# Editing a minibinder against Endonuclease I

The starting design was a 69-residue helical minibinder that lay against Endonuclease I from a Paracoccaceae bacterium, touching it mainly through helices 1 and 4. Every structure and outcome here came from computation, with nothing measured in a laboratory.

Target sequence: MLEYTIEHKYHPDFIKIINNKVIYLEAKGRFWDYPEYSKYIWIRKVLPEECELVFLFSDPYAPMPAAKKRKDGTKRSHAEWAKKNNFRWFSRDNLPDSWKDATD

Starting binder sequence: SNPYLKAKRRRIFREIAREAERAGRRLSARDVKREMRRRLGRDARRYSDRDLDFLIWLYFYMYGYPPSN

Here is the predicted structure of the unmutated complex.
């Protein structure tokens, strides 16, 4: 049996330091598919405790890829997915002013 | 999530902004969008108009440029 590993690296769009916490900001249009959005759950699992991954959605109410229509006629949105998986998210409408003027 | 693409779009935005600053020009979201599309080349196809508008707004916001009209 041969054992091997593959290293993957994550690069956020922005890094912000708030109250000695490192916030990794991921700007996102729409997820492409299940492998893409499931990747972020794994990335969070390997983040140091003082780090947090936060999504910035272009369209937080856009349906997730391949989302099925629910009984009320809606499809699970990107915002709902983020909330269900315990990710904080923001959009243009509610990004905190304290995060303005971030540096790389 | 392509790290190359993230680095490229950010570098292009920063170049456009520095050129405007050197020329004493105010940044315009419309002009930045036109220039980013041109400099991104084929990679511009990866961005809907909505997504590019969002990114440009985000860059203005995060880098502290005045809001565009």
């Amino acid at each position: 049996m041969l054992e091997y590993t593959i290293e993957h690296k994550y690069h956020p769009d922005f890094i912000k330091i708030i109250n000695n916490k490192v916030i990794y900001l991921e700007a996102k249009g729409r997820f492409w598919d299940y492998p893409e959005y499931s990747k972020y759950i794994w990335i969070r699992k390997v983040l140091p405790e003082e780090c947090e991954l936060v999504f910035l959605f272009s369209d937080p109410y856009a349906p997730m890829p391949a989302a099925k229509k629910r009984k009320d006629g809606t499809k699970r949105s990107h915002a709902e997915w983020a909330k269900k998986n315990n990710f904080r998210w923001f959009s243009r409408d509610n990004l905190p002013d304290s995060w303005k003027d971030a540096t790389d | 999530s392509n790290p190359y693409l993230k680095a490229k779009r950010r570098r292009i935005f920063r170049e456009i902004a520095r050129e405007a600053e050197r020329a004493g020009r105010r940044l315009s979201a419309r002009d930045v969008k036109r220039e980013m599309r041109r400099r991104l080349g084929r990679d511009a196809r990866r961005y809907s108009d909505r997504d590019l508008d969002f990114l440009i707004w985000l860059y203005f916001y995060m880098y502290g440029y005045p809001p565009s009209n």

Helix 1 made mostly polar contacts, with binder K6, R9, R10 and R14 forming salt bridges to the acidic target residues D13, E26 and D104. Helix 4 laid hydrophobic side chains across target F14, L56 and L95. Each new design was made from the incumbent, the best design so far, and compared with it. Edited positions always belong to the binder.

## The N-terminus and the face of helix 4

The first design changed D to E at position 51, in helix 4, and ranked lower. Aspartate had hydrogen-bonded to target S58, whereas glutamate rested against target G29. The extra methylene probably carried the same charge out of position for that bond.

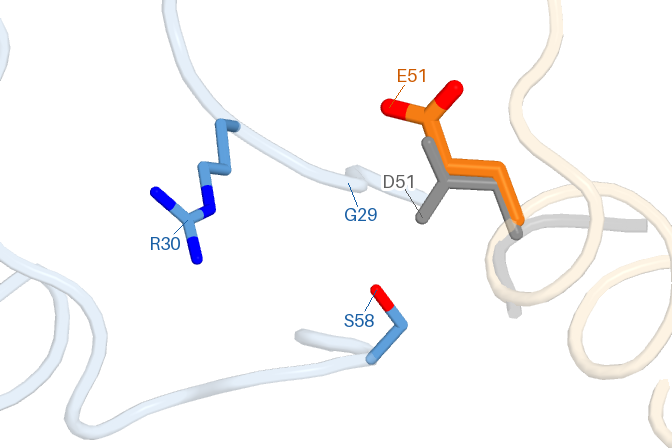
D to E at position 51 beside target G29, R30 and S58, with the old side chain gray, the new one orange and target residues blue. Only one of the repeated predictions is pictured each time, with dashes for its possible hydrogen bonds; some don't hold up in repeat predictions, and the text doesn't count them.

Changing S to K at position 1 and K to S at position 6 gave a design that ranked far lower. Binder S1 had hydrogen-bonded to target K39 and Y40. Binder K6 had bonded to the backbone of target H11 and formed salt bridges with target D13 and E26, a job for which serine lacks both reach and charge. No reliable binding arrangement emerged, and either edit could have been responsible.

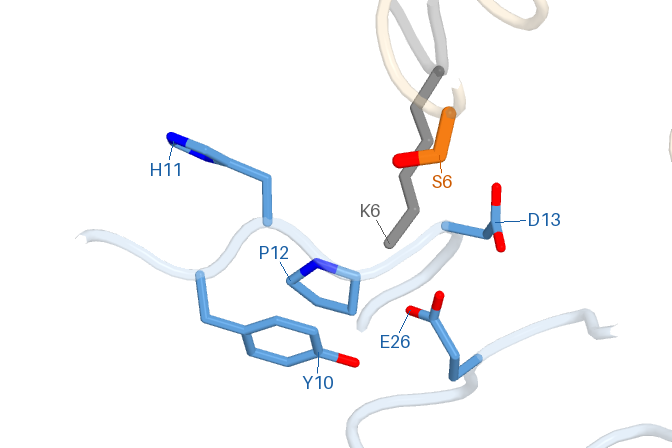
K to S at position 6, with target Y10, H11, P12, D13 and E26.

With S to T at position 1 alone, the design ranked about level. Threonine exchanged the hydrogen bonds to target K39 and Y40 for others to target K28 and E36, while binder Y63 lost its bond to target D104. The terminus seemed able to switch partners at little cost, and the starting design remained the incumbent.

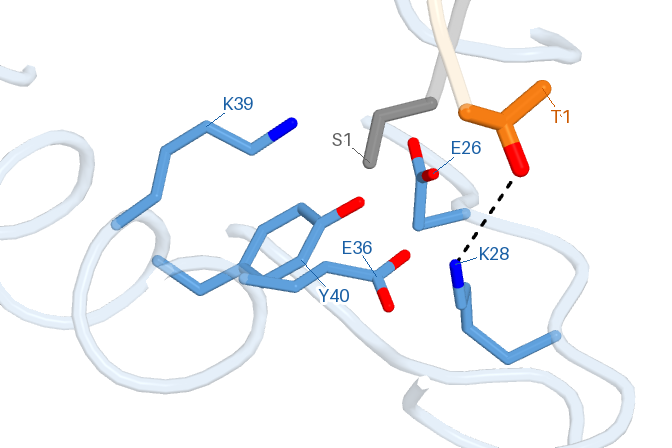
S to T at position 1, with target K28, E36, K39 and Y40.

A design combining R to H at position 9 with L to R at position 58 ranked far lower. It could not be placed on the target with confidence. Binder R9 had paired with target D13, and binder L58 had sat against target F14 and L56. Histidine is shorter than arginine and mostly neutral, while arginine brings charge to a greasy surface, so both edits were plausible causes.

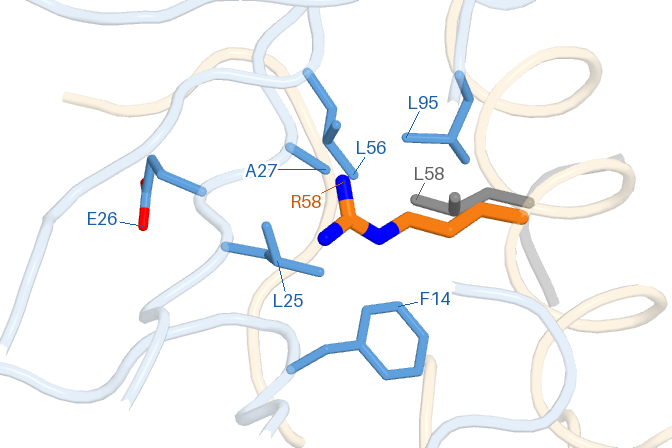
L to R at position 58, overlaid on the earlier design's pose, with target F14, L25, L56 and L95.

## The loops around target H11, G29 and K100

Next came P to A at position 3 and Y to F at position 61, which together ranked higher. Alanine, a good helix former, kept proline's contact with target H11. Tyrosine had hydrogen-bonded to the backbone of target L95, P96 and D97, while phenylalanine, lacking the hydroxyl, nestled against target L95, D97, W99 and K100.

Elsewhere, binder F54 reached target R92, and hydrogen bonds from binder M62 to target D101 and from binder Y63 to target D104 disappeared. Better packing may have outweighed the lost bonds, but neither edit could be credited alone. Both were carried forward.

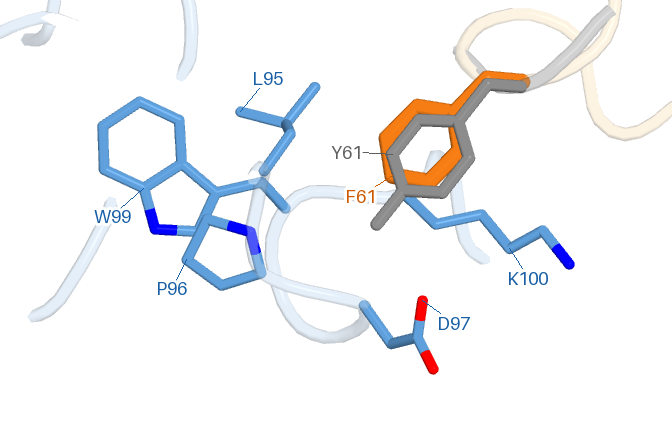
Y to F at position 61, with target L95, P96, D97, W99 and K100.

The edit D to F at position 51 also ranked higher, and joined the incumbent. In place of aspartate's hydrogen bond to target S58, the ring lay along target A27, K28 and G29. Glycine leaves the backbone exposed, and a flat ring probably covered this stretch better than either acidic side chain had.

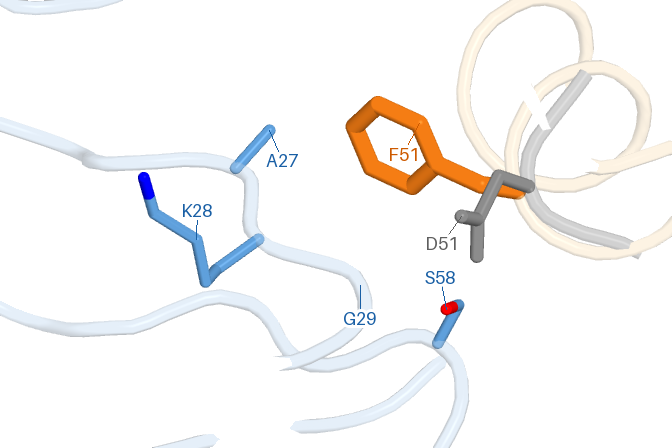
D to F at position 51, with target A27, K28, G29 and S58.

When K to Y at position 6 accompanied F to H at position 61, the design ranked far lower. Tyrosine merely leaned on target H11, giving up lysine's backbone hydrogen bond there and its salt bridge to target E26. Histidine stayed against target K100 and added hydrogen bonds to target A102 and D104, but left target L95 and W99. The new bonds apparently could not offset the combined losses.

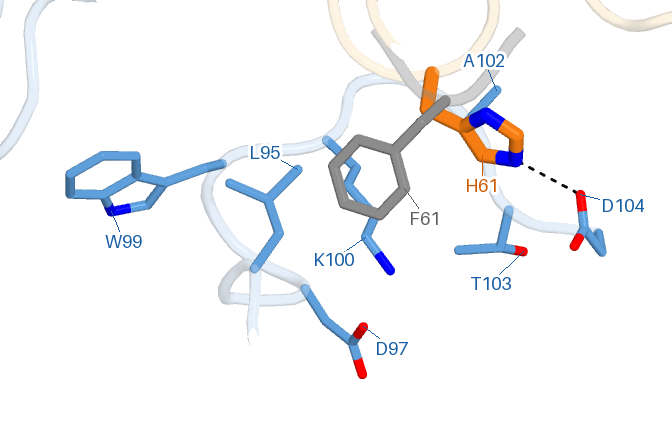
F to H at position 61, with target L95, W99, K100, A102 and D104.

Pairing F to Q at position 51 with M to N at position 62 ranked far lower too, and yielded no dependable model of the complex. Binder F51 had covered target A27 through G29, and binder M62 had fitted against target F14, K16 and L25. Polar amides presumably replaced that nonpolar surface poorly, though their separate costs were unknown.

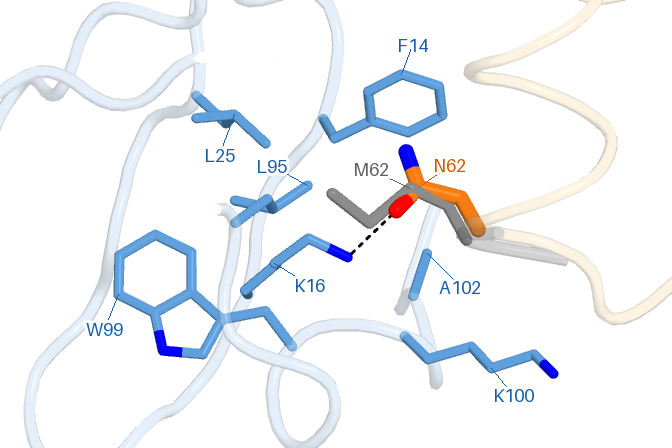
M to N at position 62, with target F14, K16, L25 and W99.

The design with K to Q at position 6 and F to L at position 51 fell far lower in rank. Glutamine hydrogen-bonded to target D13 and E26 but, being neutral, could form no salt bridge. Leucine touched only target G29, leaving target A27 and K28 uncovered. Each edit preserved only part of the old interaction, and both may have contributed.

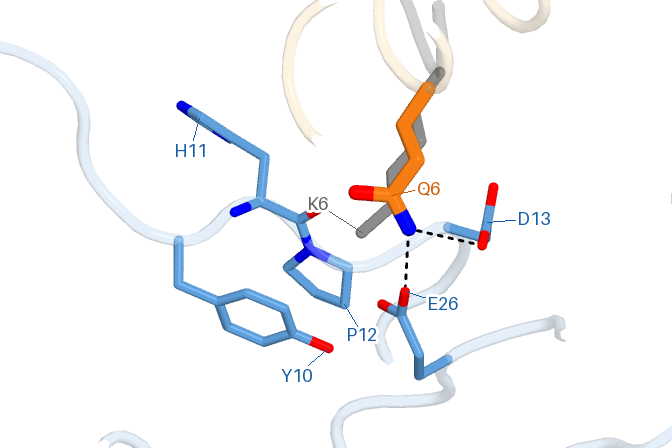
K to Q at position 6, with target H11, D13 and E26.

R to E at position 10, made with F to L at position 61, left the rank essentially unchanged. Glutamate dropped arginine's hydrogen bond to the backbone of target D13. Leucine kept contact with target K100 but lost target L95, W99 and D101. The contacts did not explain this tolerance, which cautioned against blaming the histidine design's fall on lost packing at position 61. The incumbent stayed.

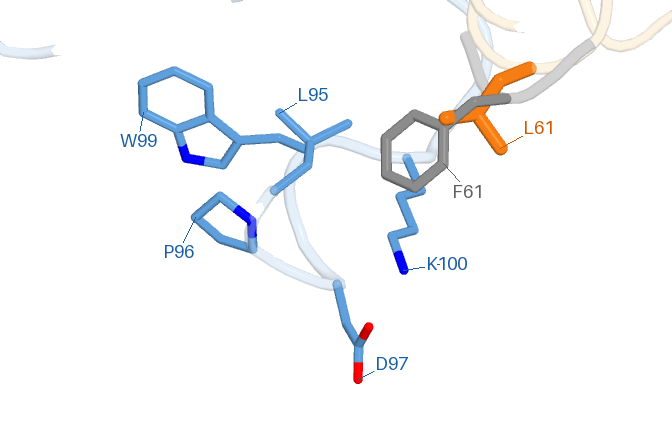
F to L at position 61, with target L95, W99 and K100.

## The surface from target D13 to R92

A design carrying R to M at position 9 and Y to F at position 59 ranked lower. Methionine had no lasting contact to replace the salt bridge with target D13, while phenylalanine still met target F14. Binder K6 gained a salt bridge to target D13 and moved its backbone bond from target H11 to A27. Binder F51 reached target S58, and binder R50 packed less against target D59. Losing arginine's charge was a reasonable suspect, but the missing hydroxyl could also have mattered.

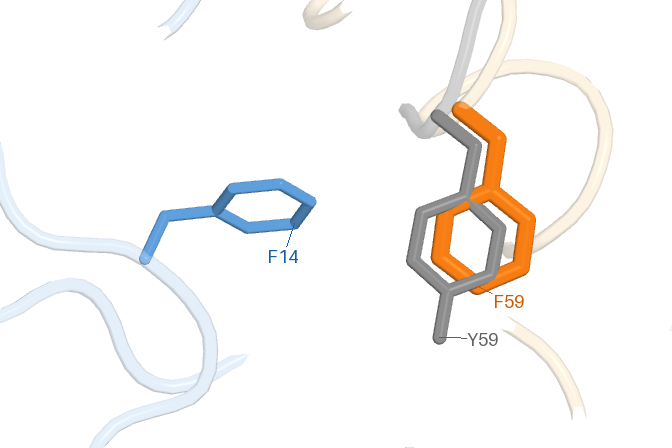
Y to F at position 59, with target F14.

The edits R to L at position 14 and W to Y at position 57 ranked higher and were both kept in the new incumbent. By this stage position 14 had no persistent target contact with either side chain, and tyrosine met the same target R92 and L95 as tryptophan. The gains appeared nearby, where binder L58 reached target L95 and binder M62 reached target W99. The smaller ring may have let helix 4 settle closer, although an indirect effect of leucine remained possible.

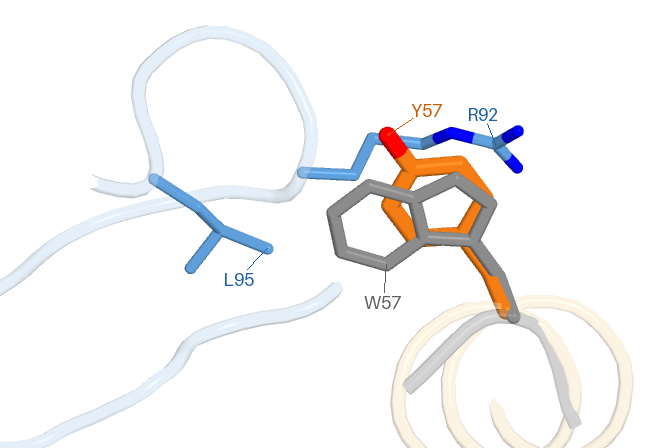
W to Y at position 57, with target R92 and L95.

Changing F to Y at position 51 ranked about the same and was not adopted. Tyrosine still covered target A27, K28 and G29, and added a hydrogen bond to the backbone of target A27. A polar group must shed water to make such a bond, which may explain the lack of gain. The ring seemed to be what counted.

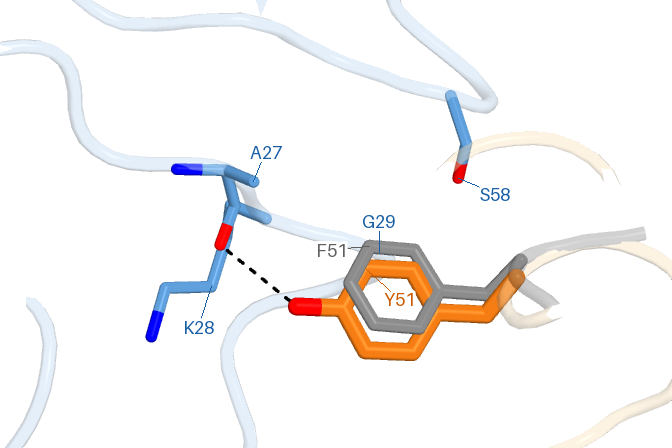
F to Y at position 51, with target A27, K28, G29 and S58.

With R to A at position 9 and L to P at position 55, the design ranked far lower, and its placement on the target became uncertain. Alanine could not reproduce the salt bridge to target D13. Binder L55 had only grazed target A27, but proline disrupts a helix's backbone hydrogen bonding and may have distorted the binding face of helix 4. The two effects could not be separated.

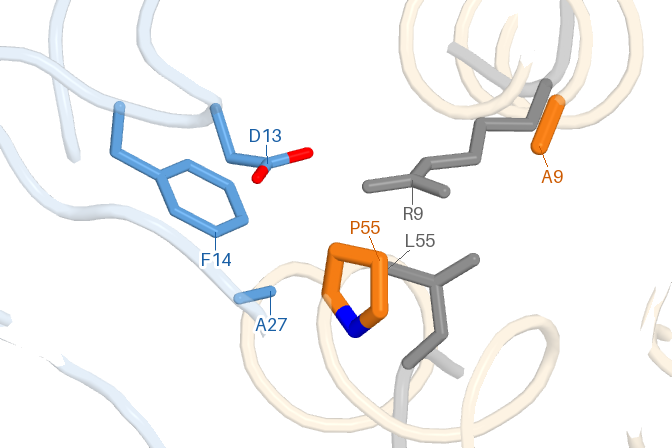
R to A at position 9 and L to P at position 55, overlaid on the earlier design's pose, with target D13, F14 and A27.

F to Y at position 51 returned alongside L to F at position 58, and the pair ranked far lower. Since the tyrosine alone had been neutral, position 58 was the likely cause. Phenylalanine kept leucine's contacts with target F14, L56 and L95 and added target R92, but its neighbors suffered. Binder F61 lost its backbone bond to target D101, binder M62 left target W99 and touched target K16, and binder Y63 left target F14. Binder Y51 also packed less against target A27. The larger ring probably wedged the helix out of place.

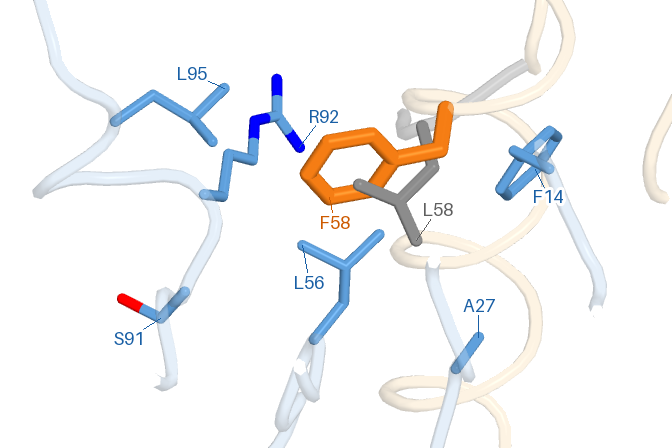
L to F at position 58, with target F14, L56, R92 and L95.

## The start of helix 1 and the middle of helix 4

On its own, K to L at position 6 ranked lower. Leucine lay against target H11 and E26 but made neither the backbone hydrogen bond nor the salt bridge. A new bond from binder R9 to the backbone of target A27 did not compensate. This edit isolated position 6 and suggested that lysine's charged tip mattered, consistent with the designs carrying serine, tyrosine or glutamine there.

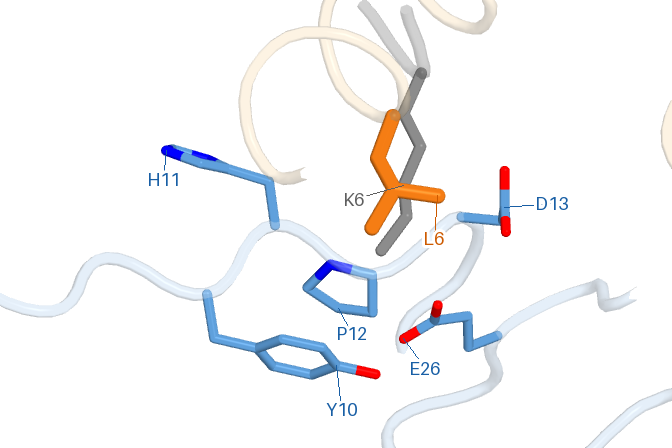
K to L at position 6, with target H11, D13 and E26.

A lower rank also followed Y to Q at position 59. Tyrosine had rested on target F14, which glutamine scarcely reached, and a new contact between binder M62 and target K16 did not make up the difference. Aromatic packing probably helped here, though the earlier phenylalanine design showed that keeping a ring was no guarantee.

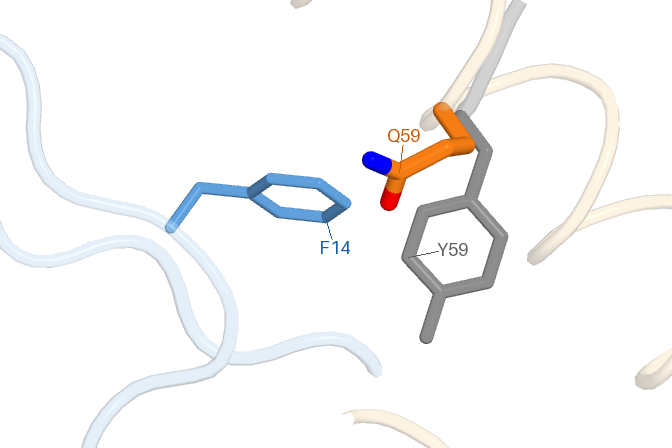
Y to Q at position 59, with target F14.

The edit N to D at position 2 ranked level with the incumbent and was left behind. Asparagine had made no consistent target contact. Aspartate formed a salt bridge with target K39 but also sat near the negative target E26, so attraction and repulsion may have cancelled.

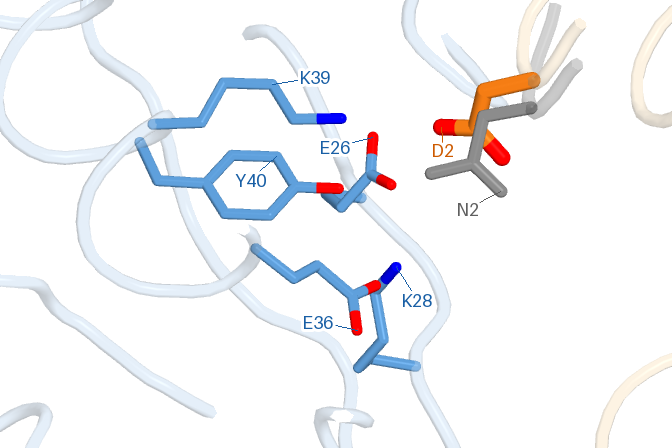
N to D at position 2, with target E26, K28, E36 and K39.

Combining F to M at position 54 with L to I at position 58 produced a design that ranked lower. Methionine retained the ring's contacts with target L56, F57, S58 and R92 and added target A27, while binder R50 and F51 both reached target S58. Isoleucine kept target F14 and L56 but lost target L95. Its branching near the backbone may have fitted less well, or flexible methionine may have packed less firmly than a ring.

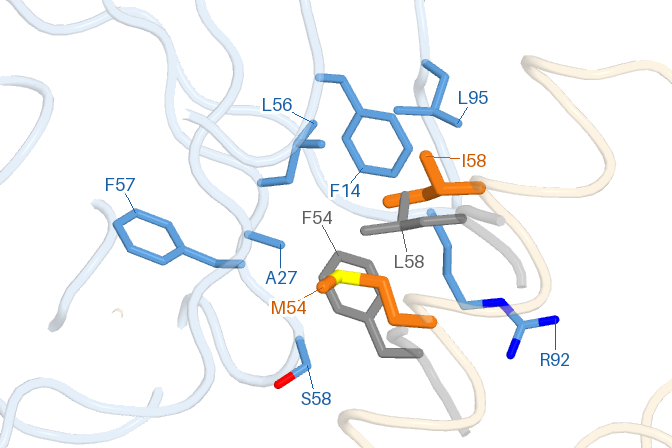
F to M at position 54 and L to I at position 58, with target F14, A27, L56, F57, S58, R92 and L95.

## The resulting interface

The best design carried P to A at position 3, R to L at position 14, D to F at position 51, W to Y at position 57 and Y to F at position 61. It ranked far higher than the start, and its interface was predicted with confidence.

Final binder sequence: SNAYLKAKRRRIFLEIAREAERAGRRLSARDVKREMRRRLGRDARRYSDRFLDFLIYLYFFMYGYPPSN

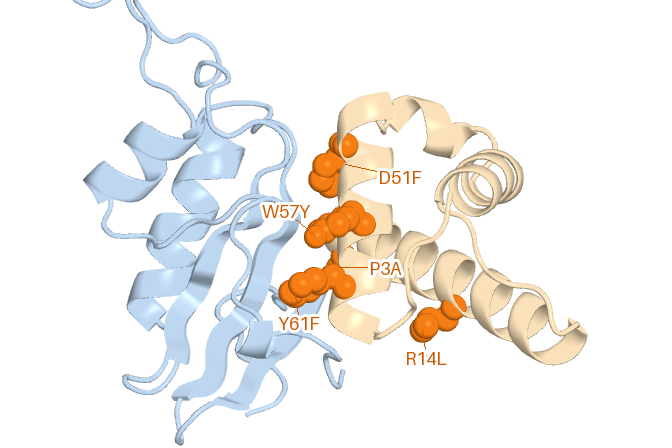
The whole final complex, with the target pale blue, the binder pale orange and the side chains that differ from the start as orange spheres.

## What this target wants from a binder

The predictions favored an intact helix 4 with a closely fitted hydrophobic face. They preferred an aromatic ring, F or Y, at binder position 51 over target A27 through G29, leucine at position 58 against target F14, L56 and L95, and tyrosine at position 59 on target F14. Binder F54, Y57, F61, M62 and Y63 completed that face, though none was tested alone and position 61 tolerated leucine in a paired design.

Around this face, the predictions favored long, positive side chains opposite the target's acids. The clearest case was binder K6 at target E26. Support for binder R9 at target D13 came only from paired edits, and binder R50 at target D59 was never varied. Binder positions 1, 2 and 10 appeared more forgiving.

The computed rankings argued against removing the charge at position 6 or the ring at position 59, and against an acid at position 51 or extra bulk at position 58. With less certainty, they disfavored charge at position 58, a small polar residue at position 62 and proline within helix 4. An added contact was not in itself enough to improve predicted binding, especially when established contacts were lost around it.